Side-chain replacements in an antibody Fv against a bacterial ubiquitin Mut7-C domain-containing protein

The starting design is an antibody Fv that sits against a bacterial ubiquitin Mut7-C domain-containing protein, using CDR-H2, CDR-H3 and all three VL CDRs. Every structure and every effect on binding described here is computed, not measured.

The target, possibly one domain of the full protein: MAKQTRIFLYGSLRPDIAQESMREYLQQNPLPLTDLLKRLPVRAERVQLVMVNHKAVPFDYAVCPGDRVALFPREYMIFADWKNFRS

The starting design: VH: EVQLVESGGGLVKPGGSLRLSCAASGFTFSSAMMNWVRQAPGKGLEWVGRIFTQSAGAPTDYAAPVKGRFTISRDDSKNTLYLQMNSLKSEDTAVYYCTTERYDYSTGKYSAYWGQGTLVTVSS VL: QSVLTQPPSVSGAPGQRVTISCTGSSSDSGGLIGFYWYQQLPGTAPKLIIYGNNKRPSGVPDRFSASKSGPSASLAITGLQAEDEADYYCQSFELGEELITVFGTGTKVTVL

Backbone model:
Amino acid sequence: MAKQTRIFLYGSLRPDIAQESMREYLQQNPLPLTDLLKRLPVRAERVQLVMVNHKAVPFDYAVCPGDRVALFPREYMIFADWKNFRS
Amino acid sequence: EVQLVESGGGLVKPGGSLRLSCAASGFTFSSAMMNWVRQAPGKGLEWVGRIFTQSAGAPTDYAAPVKGRFTISRDDSKNTLYLQMNSLKSEDTAVYYCTTERYDYSTGKYSAYWGQGTLVTVSS
Amino acid sequence: QSVLTQPPSVSGAPGQRVTISCTGSSSDSGGLIGFYWYQQLPGTAPKLIIYGNNKRPSGVPDRFSASKSGPSASLAITGLQAEDEADYYCQSFELGEELITVFGTGTKVTVL
Repeated sequence: MAKQTRIFLYGSLRPDIAQESMREYLQQNPLPLTDLLKRLPVRAERVQLVMVNHKAVPFDYAVCPGDRVALFPREYMIFADWKNFRS
Repeated sequence: EVQLVESGGGLVKPGGSLRLSCAASGFTFSSAMMNWVRQAPGKGLEWVGRIFTQSAGAPTDYAAPVKGRFTISRDDSKNTLYLQMNSLKSEDTAVYYCTTERYDYSTGKYSAYWGQGTLVTVSS
Repeated sequence: QSVLTQPPSVSGAPGQRVTISCTGSSSDSGGLIGFYWYQQLPGTAPKLIIYGNNKRPSGVPDRFSASKSGPSASLAITGLQAEDEADYYCQSFELGEELITVFGTGTKVTVL
């Protein structure tokens, strides 16, 4: 069943710093995170961390329809040890 | 060694304005995300806001009680963080700290650094 | 915005173990990411003693430890010493449209 996957861009990943971060994507099937990133106006090398449903995930993670996806850029220094956010 | 020194605190009347400074040394200030945290006398810690690096466009986040009244800025040429406080209220009375976090990739260790604080008193 | 609730005080005799709870107060507490703990000695700025749920910065003794279970975190101090008498704050991040830092209500540790 298709669901709206919500994608939040943080910090310098936003196209306009003053605008809302959130984008919606009507998703039918699980999609690898790497493929999801190609659909966004974001260069993948600028992304420090991806969280799905508030948990840090690796690049090979499969994003499911309806997930909440958050993308953080490198200036978020609190995520320098990102393993702490996986659990 | 990392040092953060706040200044600019004092007595101000409700509705007034005050600008705090935080002088930083002992680390690469231009690569650091910086925070302001306050503590009312005898009370707990309350986060005020943060500012990211200039290379990222210096975006800011604010706590709800100060949004629209406080502005965080930075001057990397002076290694200085600022907090402009406008429309001050009695509930803004607190010691204001500047803070930063550093991750040392060579040791895998995370550290947080706090200044000594500067007292702001908002009273008629 | 979430509130992190801590007990107002805990106490223990020298050498004993004390624990401090830290719990998100709303159903949205699932948006809390990562737990940190600070020690504040009287008249001083806070000092980070636990980061990333359970890790210690350099110089923090191993009698300080912490864990996380969902929206809740716990700090343990074993081998309690007089110098551990301080206020302790948990801290987390609330992930919404912005990343909000949230401090706990604070706990006074008294050494008997």

Numbering is sequential along each chain and follows no antibody scheme. Binder residues carry a VH or VL label, and numbered residues without one belong to the target.

Much of the interface surrounds the target loop from Glu75 to Asp81. VH Phe52 lies against Glu75 and Tyr76, and VH Tyr103 against Ala80 and Asp81, while VH Tyr110, VL Phe93 and VL Leu99 gather around Ile78. VL Lys55 forms a salt bridge with Asp81. Toward the target's strands, VL Leu95 touches Tyr10, His54 and Phe72.

The first mutant, VH E101Y in CDR-H3, is predicted to stabilize the complex and becomes the running best. The glutamate has no steady partner, whereas the tyrosine reaches Phe79, a plausible pairing of two aromatic rings. The pose also shifts: VH Met33 and VH Phe52 move onto Phe79 as VL Ile33 leaves it, so the benefit may partly reflect the new seating.

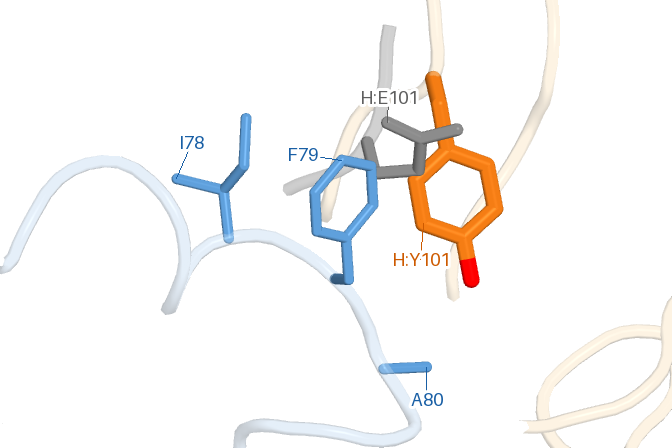
VH E101Y beside target Ile78, Phe79 and Ala80, with the old side chain in gray, the new one in orange and target residues in blue. Here and below, any dashes link polar atoms that lie close in one sampled model; the discussion ignores those that don't recur across predictions.

VH M33I/F52W/Y101K scores far below the running best. The three original side chains all touch Phe79 and between them cover Glu75, Tyr76 and Ile78, but the mutant cannot be placed reliably on the target. Branching, extra bulk or a charge could each disturb this largely hydrophobic cluster, and their effects cannot be separated.

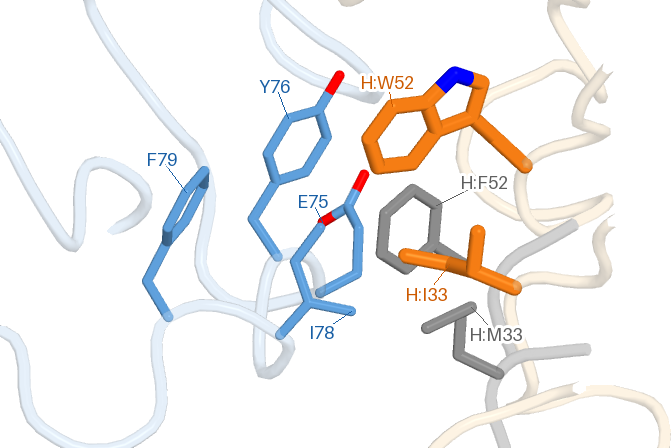
VH F52W and VH M33I with target Glu75, Tyr76, Ile78 and Phe79.

VH F52E, in CDR-H2, is computed to be strongly unfavorable and is not kept. The phenylalanine spans Glu75, Tyr76 and Phe79, while the glutamate retains only Tyr76, to which it hydrogen-bonds. The pose moves, VH Met33 also loses Phe79, and VL Glu97 ends up near the like-charged Glu20. Reduced hydrophobic cover and that repulsion are both possible causes.

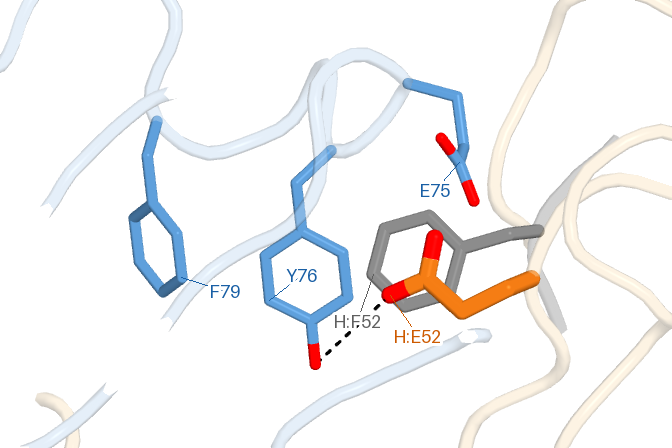
VH F52E with target Glu75, Tyr76 and Phe79.

VH F52E combined with VL L95Y/E97Y scores above the running best, and all three replacements are carried forward. In a shifted pose, VL Tyr95 keeps the leucine's contacts with Tyr10, Met51 and Phe72 and adds His54, Arg68 and Ala70. It also hydrogen-bonds to His54 and, through its backbone, to Arg68. VL Tyr97 extends from Phe8 to Glu20 and Met22, with a backbone hydrogen bond to Arg14. VH Glu52 rests against Glu75 and Tyr76 but misses Phe79.

Since VH F52E alone is unfavorable, the two CDR-L3 tyrosines together appear to more than compensate for it, perhaps by covering more surface and removing an acid near Glu20. This mutant does not show how they share the credit.

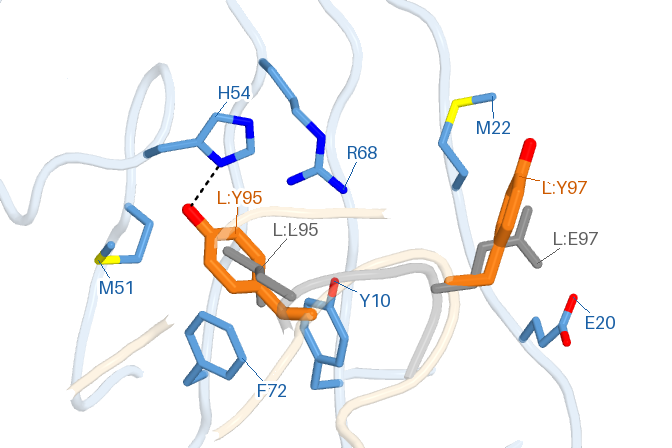
VL L95Y/E97Y with target Tyr10, Glu20, Met22, Met51, His54, Arg68 and Phe72.

VH Y101E, which restores the starting residue, is predicted to stabilize the complex greatly and gives the new running best. By now the tyrosine touches Ile78 instead of Phe79, and the glutamate does the same, so local contacts do not explain the gain. Elsewhere, VH Glu52 stops pressing against Glu75 and gains a hydrogen bond to Tyr76, which VH Met33 now touches too. The preferred residue at VH position 101 seems to depend on the rest of the interface.

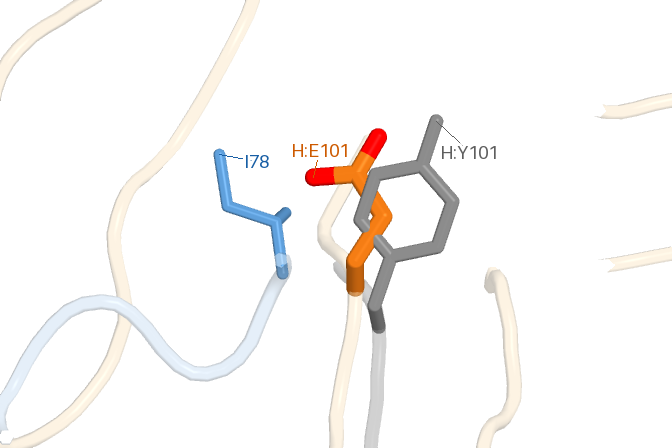
VH Y101E with target Ile78.

VL Y95R is predicted to destabilize the complex severely. The tyrosine lies among Met51, His54, Arg68, Ala70 and Phe72, and with arginine no dependable binding arrangement emerges. A positive charge probably suits this partly hydrophobic patch poorly, especially beside Arg68.

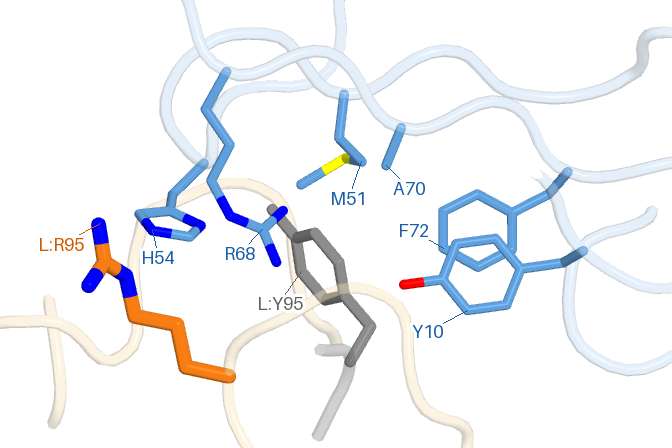
VL Y95R laid onto the earlier design's pose, with target Tyr10, Met51, His54, Arg68, Ala70 and Phe72.

VL Y97S scores about level with the running best, which keeps its tyrosine. Serine gives up the ring's contacts with Phe8 and Met22, but the backbone hydrogen bond to Ser21 survives and another forms to Arg14. This suggests that the ring is dispensable here, or that backbone bonding can make up for it.

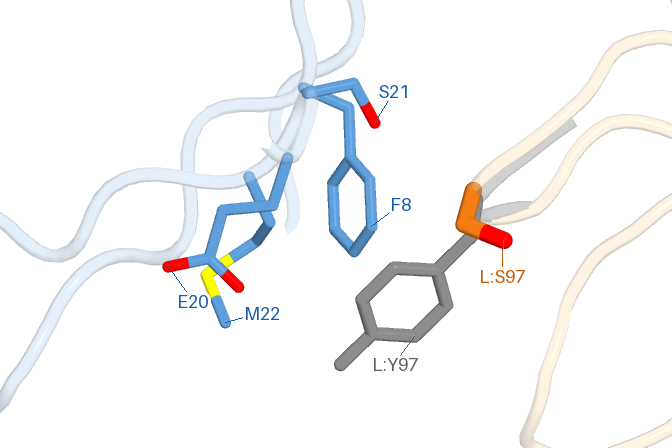
VL Y97S with target Phe8, Glu20, Ser21 and Met22.

VH Y103R, in CDR-H3, is computed to be highly unfavorable. The tyrosine lies across Met77, Ala80 and Asp81, whereas the arginine only grazes the latter two and forms no salt bridge with the aspartate. Nearby, VH Arg102 loses Met77 and VH Tyr105 loses Ala80. A complementary charge apparently cannot substitute for close packing along this loop.

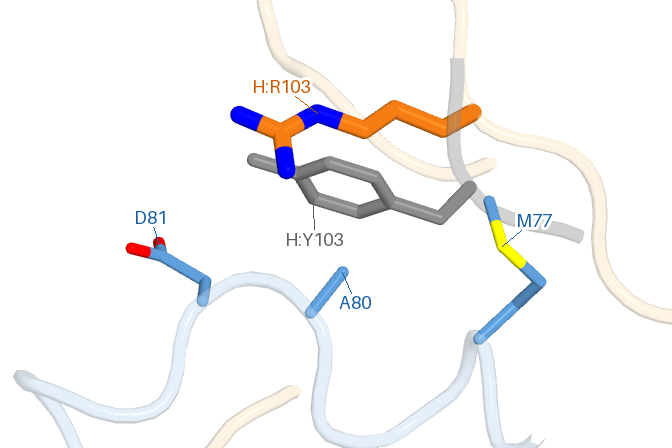
VH Y103R with target Met77, Ala80 and Asp81.

VL F93R, in CDR-L3, scores far below the running best. The phenylalanine sits against Ile78 and Phe79, but the arginine finds no lasting partner. The Fv shifts, and VH Glu101 loses Ile78 as well. These two nonpolar target side chains offer nothing to offset the burial of a charge, which likely accounts for the drop.

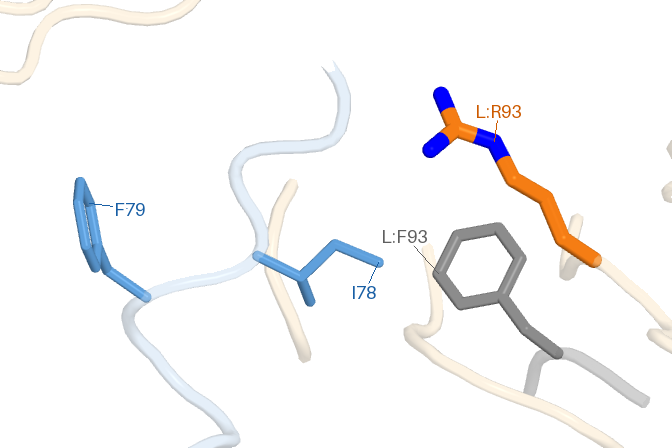
VL F93R with target Ile78 and Phe79.

VH Y103S/Y105W with VL L99M is predicted to destabilize the complex substantially. VH Ser103 touches Met77 and hydrogen-bonds to its backbone, but leaves Ala80 and Asp81. VH Trp105 adds Gln48 and Met77 to its contact with Ala80, and VL Met99 adds Phe72 to Tyr10, Tyr76 and Phe79. Meanwhile, VH Glu52 loses its hydrogen bond to Tyr76. No single replacement can be blamed, but added contacts clearly do not guarantee a better prediction.

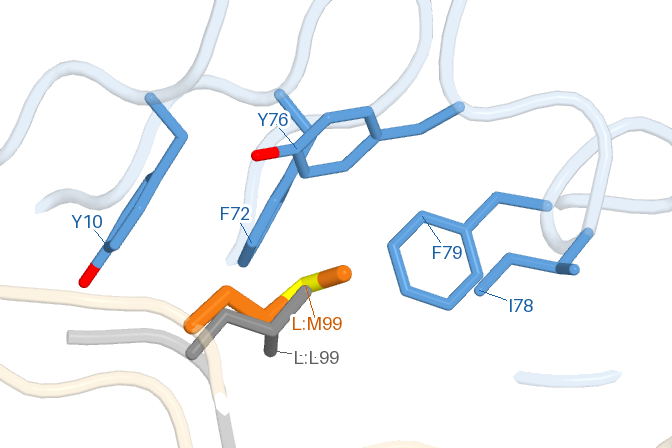
VL L99M with target Tyr10, Phe72, Tyr76, Ile78 and Phe79.

VH P59G with VL Y95L/Y97L is computed to be very unfavorable. The glycine loses the proline's contact with Ile17. VL Leu95 touches Tyr10, His54 and Phe72 without the tyrosine's hydrogen bonds, and VL Leu97 keeps only Phe8. All three sites give something up, and glycine may also loosen CDR-H2, so the cause could be shared.

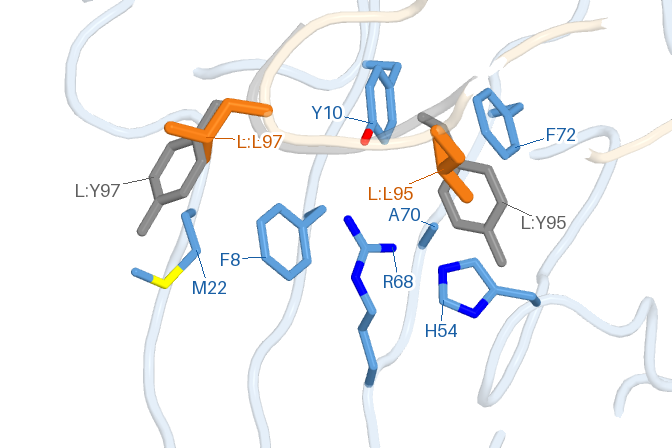
VL Y95L/Y97L with target Phe8, Tyr10, Met22, His54, Arg68, Ala70 and Phe72.

VL Y95V scores below the running best. Valine touches just Tyr10 and Phe72, losing the reach to Met51, His54, Arg68 and Ala70 along with the hydrogen bonds. A short nonpolar side chain seems to serve only part of this patch.

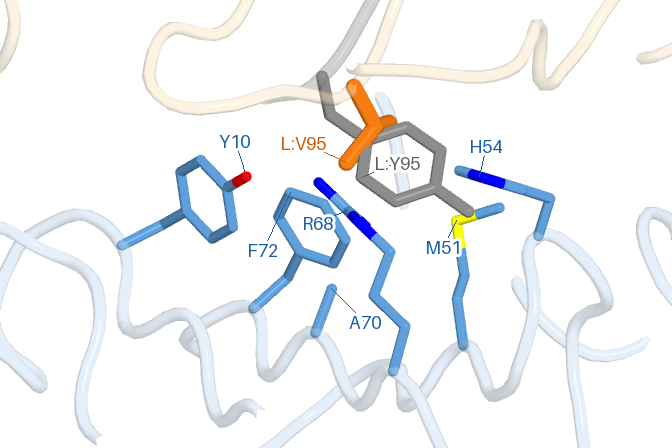
VL Y95V with target Tyr10, Met51, His54, Arg68, Ala70 and Phe72.

VH Y110T, in CDR-H3, is predicted to destabilize the complex. The tyrosine rests against Ile78, which threonine only brushes. VL Tyr36 picks up a contact with that isoleucine, but apparently too little to replace the cover given by the larger side chain.

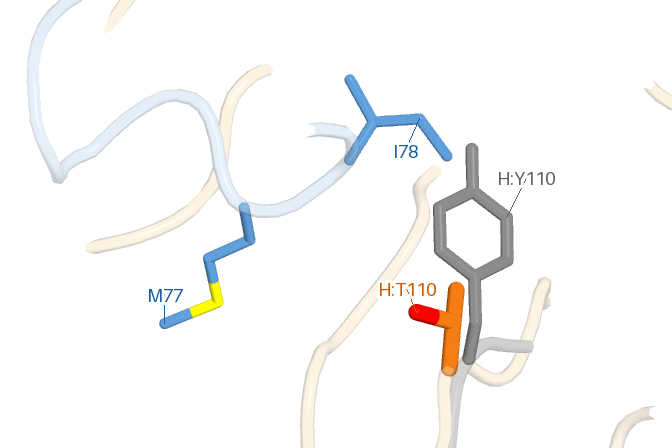
VH Y110T with target Met77 and Ile78.

VL Y95G is computed to be unfavorable. The backbone hydrogen bond to Arg68 remains, but all the side-chain interactions disappear, and VL Ile33 loses Leu49 and Phe85. Backbone bonding alone does not seem sufficient at this position.

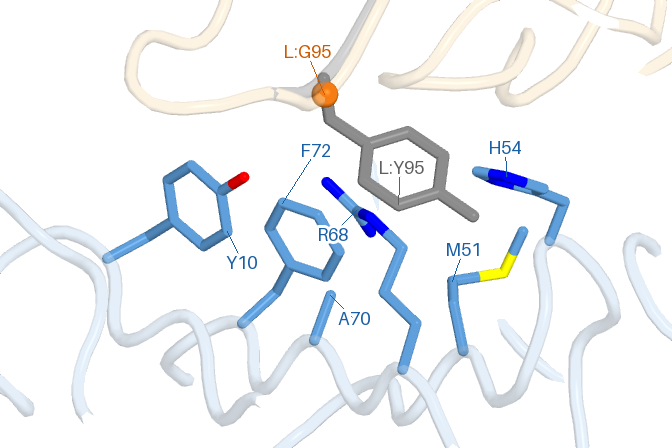
VL Y95G with target Tyr10, Met51, His54, Arg68, Ala70 and Phe72.

VL F93W scores below the running best. Tryptophan meets Ile78 and Phe79 just as phenylalanine does, and little changes elsewhere, so the contacts offer no clear explanation. The larger ring may simply fit less comfortably.

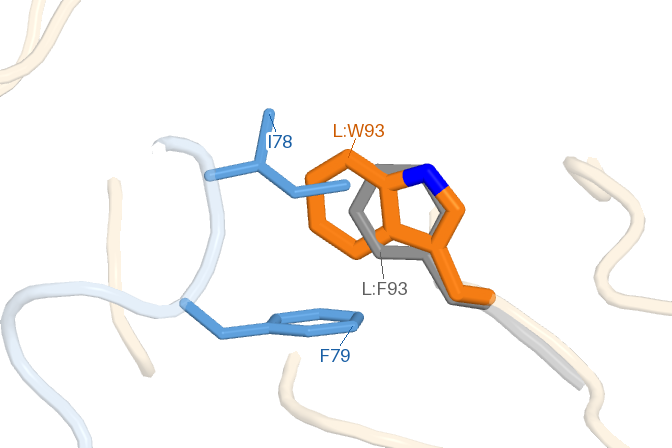
VL F93W with target Ile78 and Phe79.

VL Y95L, a return to the starting residue, is predicted to destabilize the complex greatly. Leucine touches Tyr10, His54, Arg68 and Phe72 but loses Met51, Ala70 and the hydrogen bonds, while VL Ile33 comes away from Leu49 and Phe72. This isolates the tyrosine's value over leucine in the current design. The contacts do not explain why leucine fares worse than valine or glycine, so size alone is not the rule.

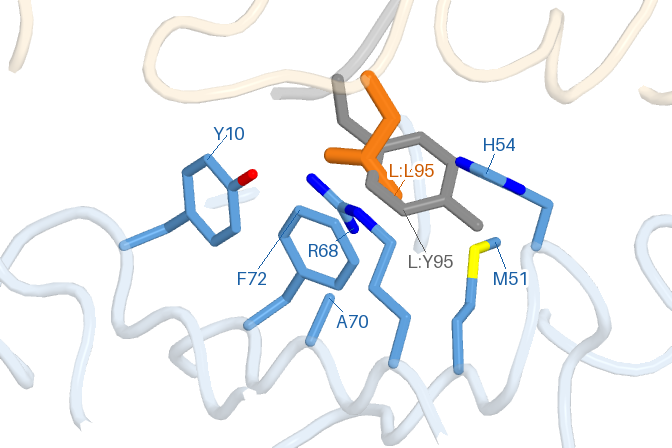
VL Y95L with target Tyr10, Met51, His54, Arg68, Ala70 and Phe72.

VH E52V/P59I with VL F93Y scores far below the running best. VH Val52 touches Glu75 and Tyr76 but cannot make the glutamate's hydrogen bond. VH Ile59 adds Gly11 and Ser12 to Ile17, and VL Tyr93 stays on Ile78 and Phe79. The missing bond or a hydroxyl in nonpolar surroundings could be responsible, though neither is isolated here.

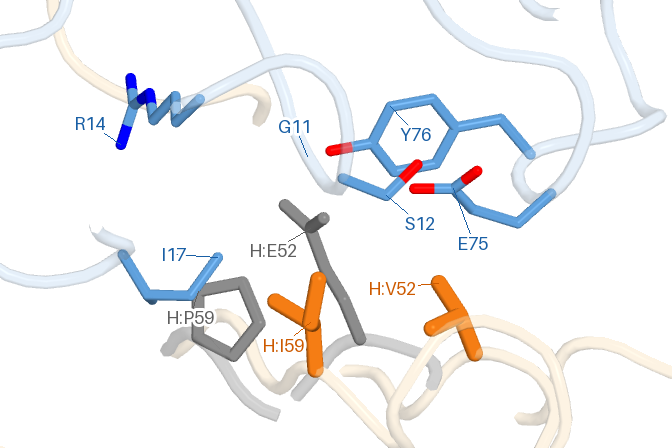
VH E52V/P59I with target Gly11, Ser12, Arg14, Ile17, Glu75 and Tyr76.

VH E52L is computed to be strongly unfavorable. Leucine removes a negative charge near Glu75 and lies against both Glu75 and Tyr76, but it forfeits the hydrogen bond to Tyr76. VH Ala56 also loses Gly11 and Ser12. In this pose, the bond seems to outweigh the repulsion. That preference is probably conditional, since glutamate makes the same bond in the earlier single mutant and still scores far below phenylalanine.

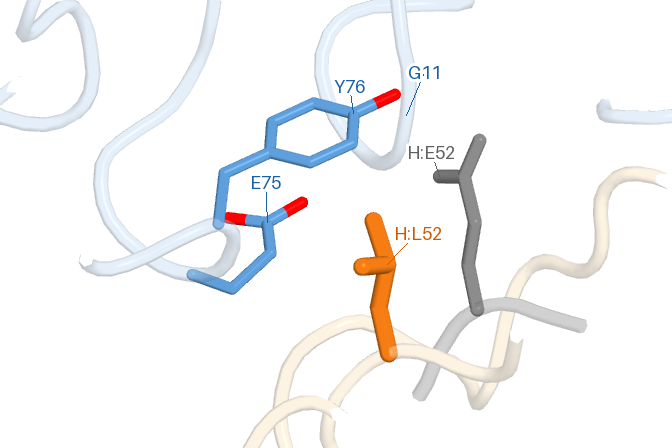
VH E52L with target Gly11, Glu75 and Tyr76.

The best design overall is the one reached with VH Y101E. It differs from the start only by VH F52E and VL L95Y/E97Y, scores far above it, and has a confidently predicted interface.

Its sequence: VH: EVQLVESGGGLVKPGGSLRLSCAASGFTFSSAMMNWVRQAPGKGLEWVGRIETQSAGAPTDYAAPVKGRFTISRDDSKNTLYLQMNSLKSEDTAVYYCTTERYDYSTGKYSAYWGQGTLVTVSS VL: QSVLTQPPSVSGAPGQRVTISCTGSSSDSGGLIGFYWYQQLPGTAPKLIIYGNNKRPSGVPDRFSASKSGPSASLAITGLQAEDEADYYCQSFEYGYELITVFGTGTKVTVL

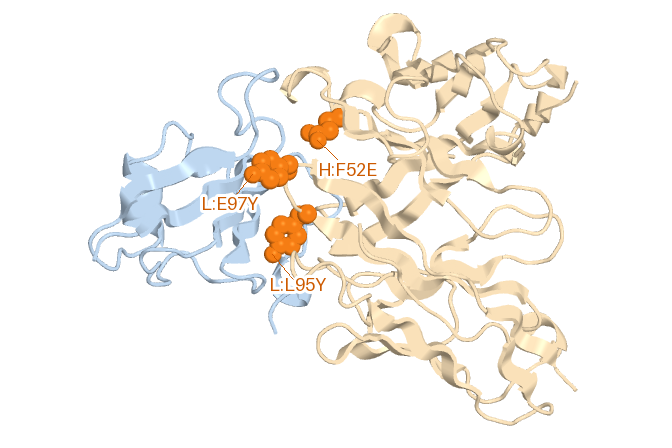
The whole final complex, with the target in pale blue, the binder in pale orange and the side chains that differ from the start as orange spheres.

Against this target, the predictions favor tyrosine at VL position 95, where it spans Met51, Arg68, Ala70 and Phe72 and hydrogen-bonds to His54. Arginine, leucine, valine and glycine all score below it. They also favor aromatic cover for the target loop from Met77 to Asp81: VL Phe93 on Ile78 and Phe79, VH Tyr110 on Ile78, and VH Tyr103 across Met77, Ala80 and Asp81.

With the CDR-L3 tyrosines in place, the predictions prefer glutamate to tyrosine at VH position 101, and a glutamate bonded to Tyr76 over leucine at VH position 52, where phenylalanine is not retested. VL position 97 is more tolerant, accepting serine about as well as tyrosine. The replacements to avoid are arginine at VL positions 93 and 95 or VH position 103, a bulkier ring at VL position 93, and a short side chain such as threonine at VH position 110.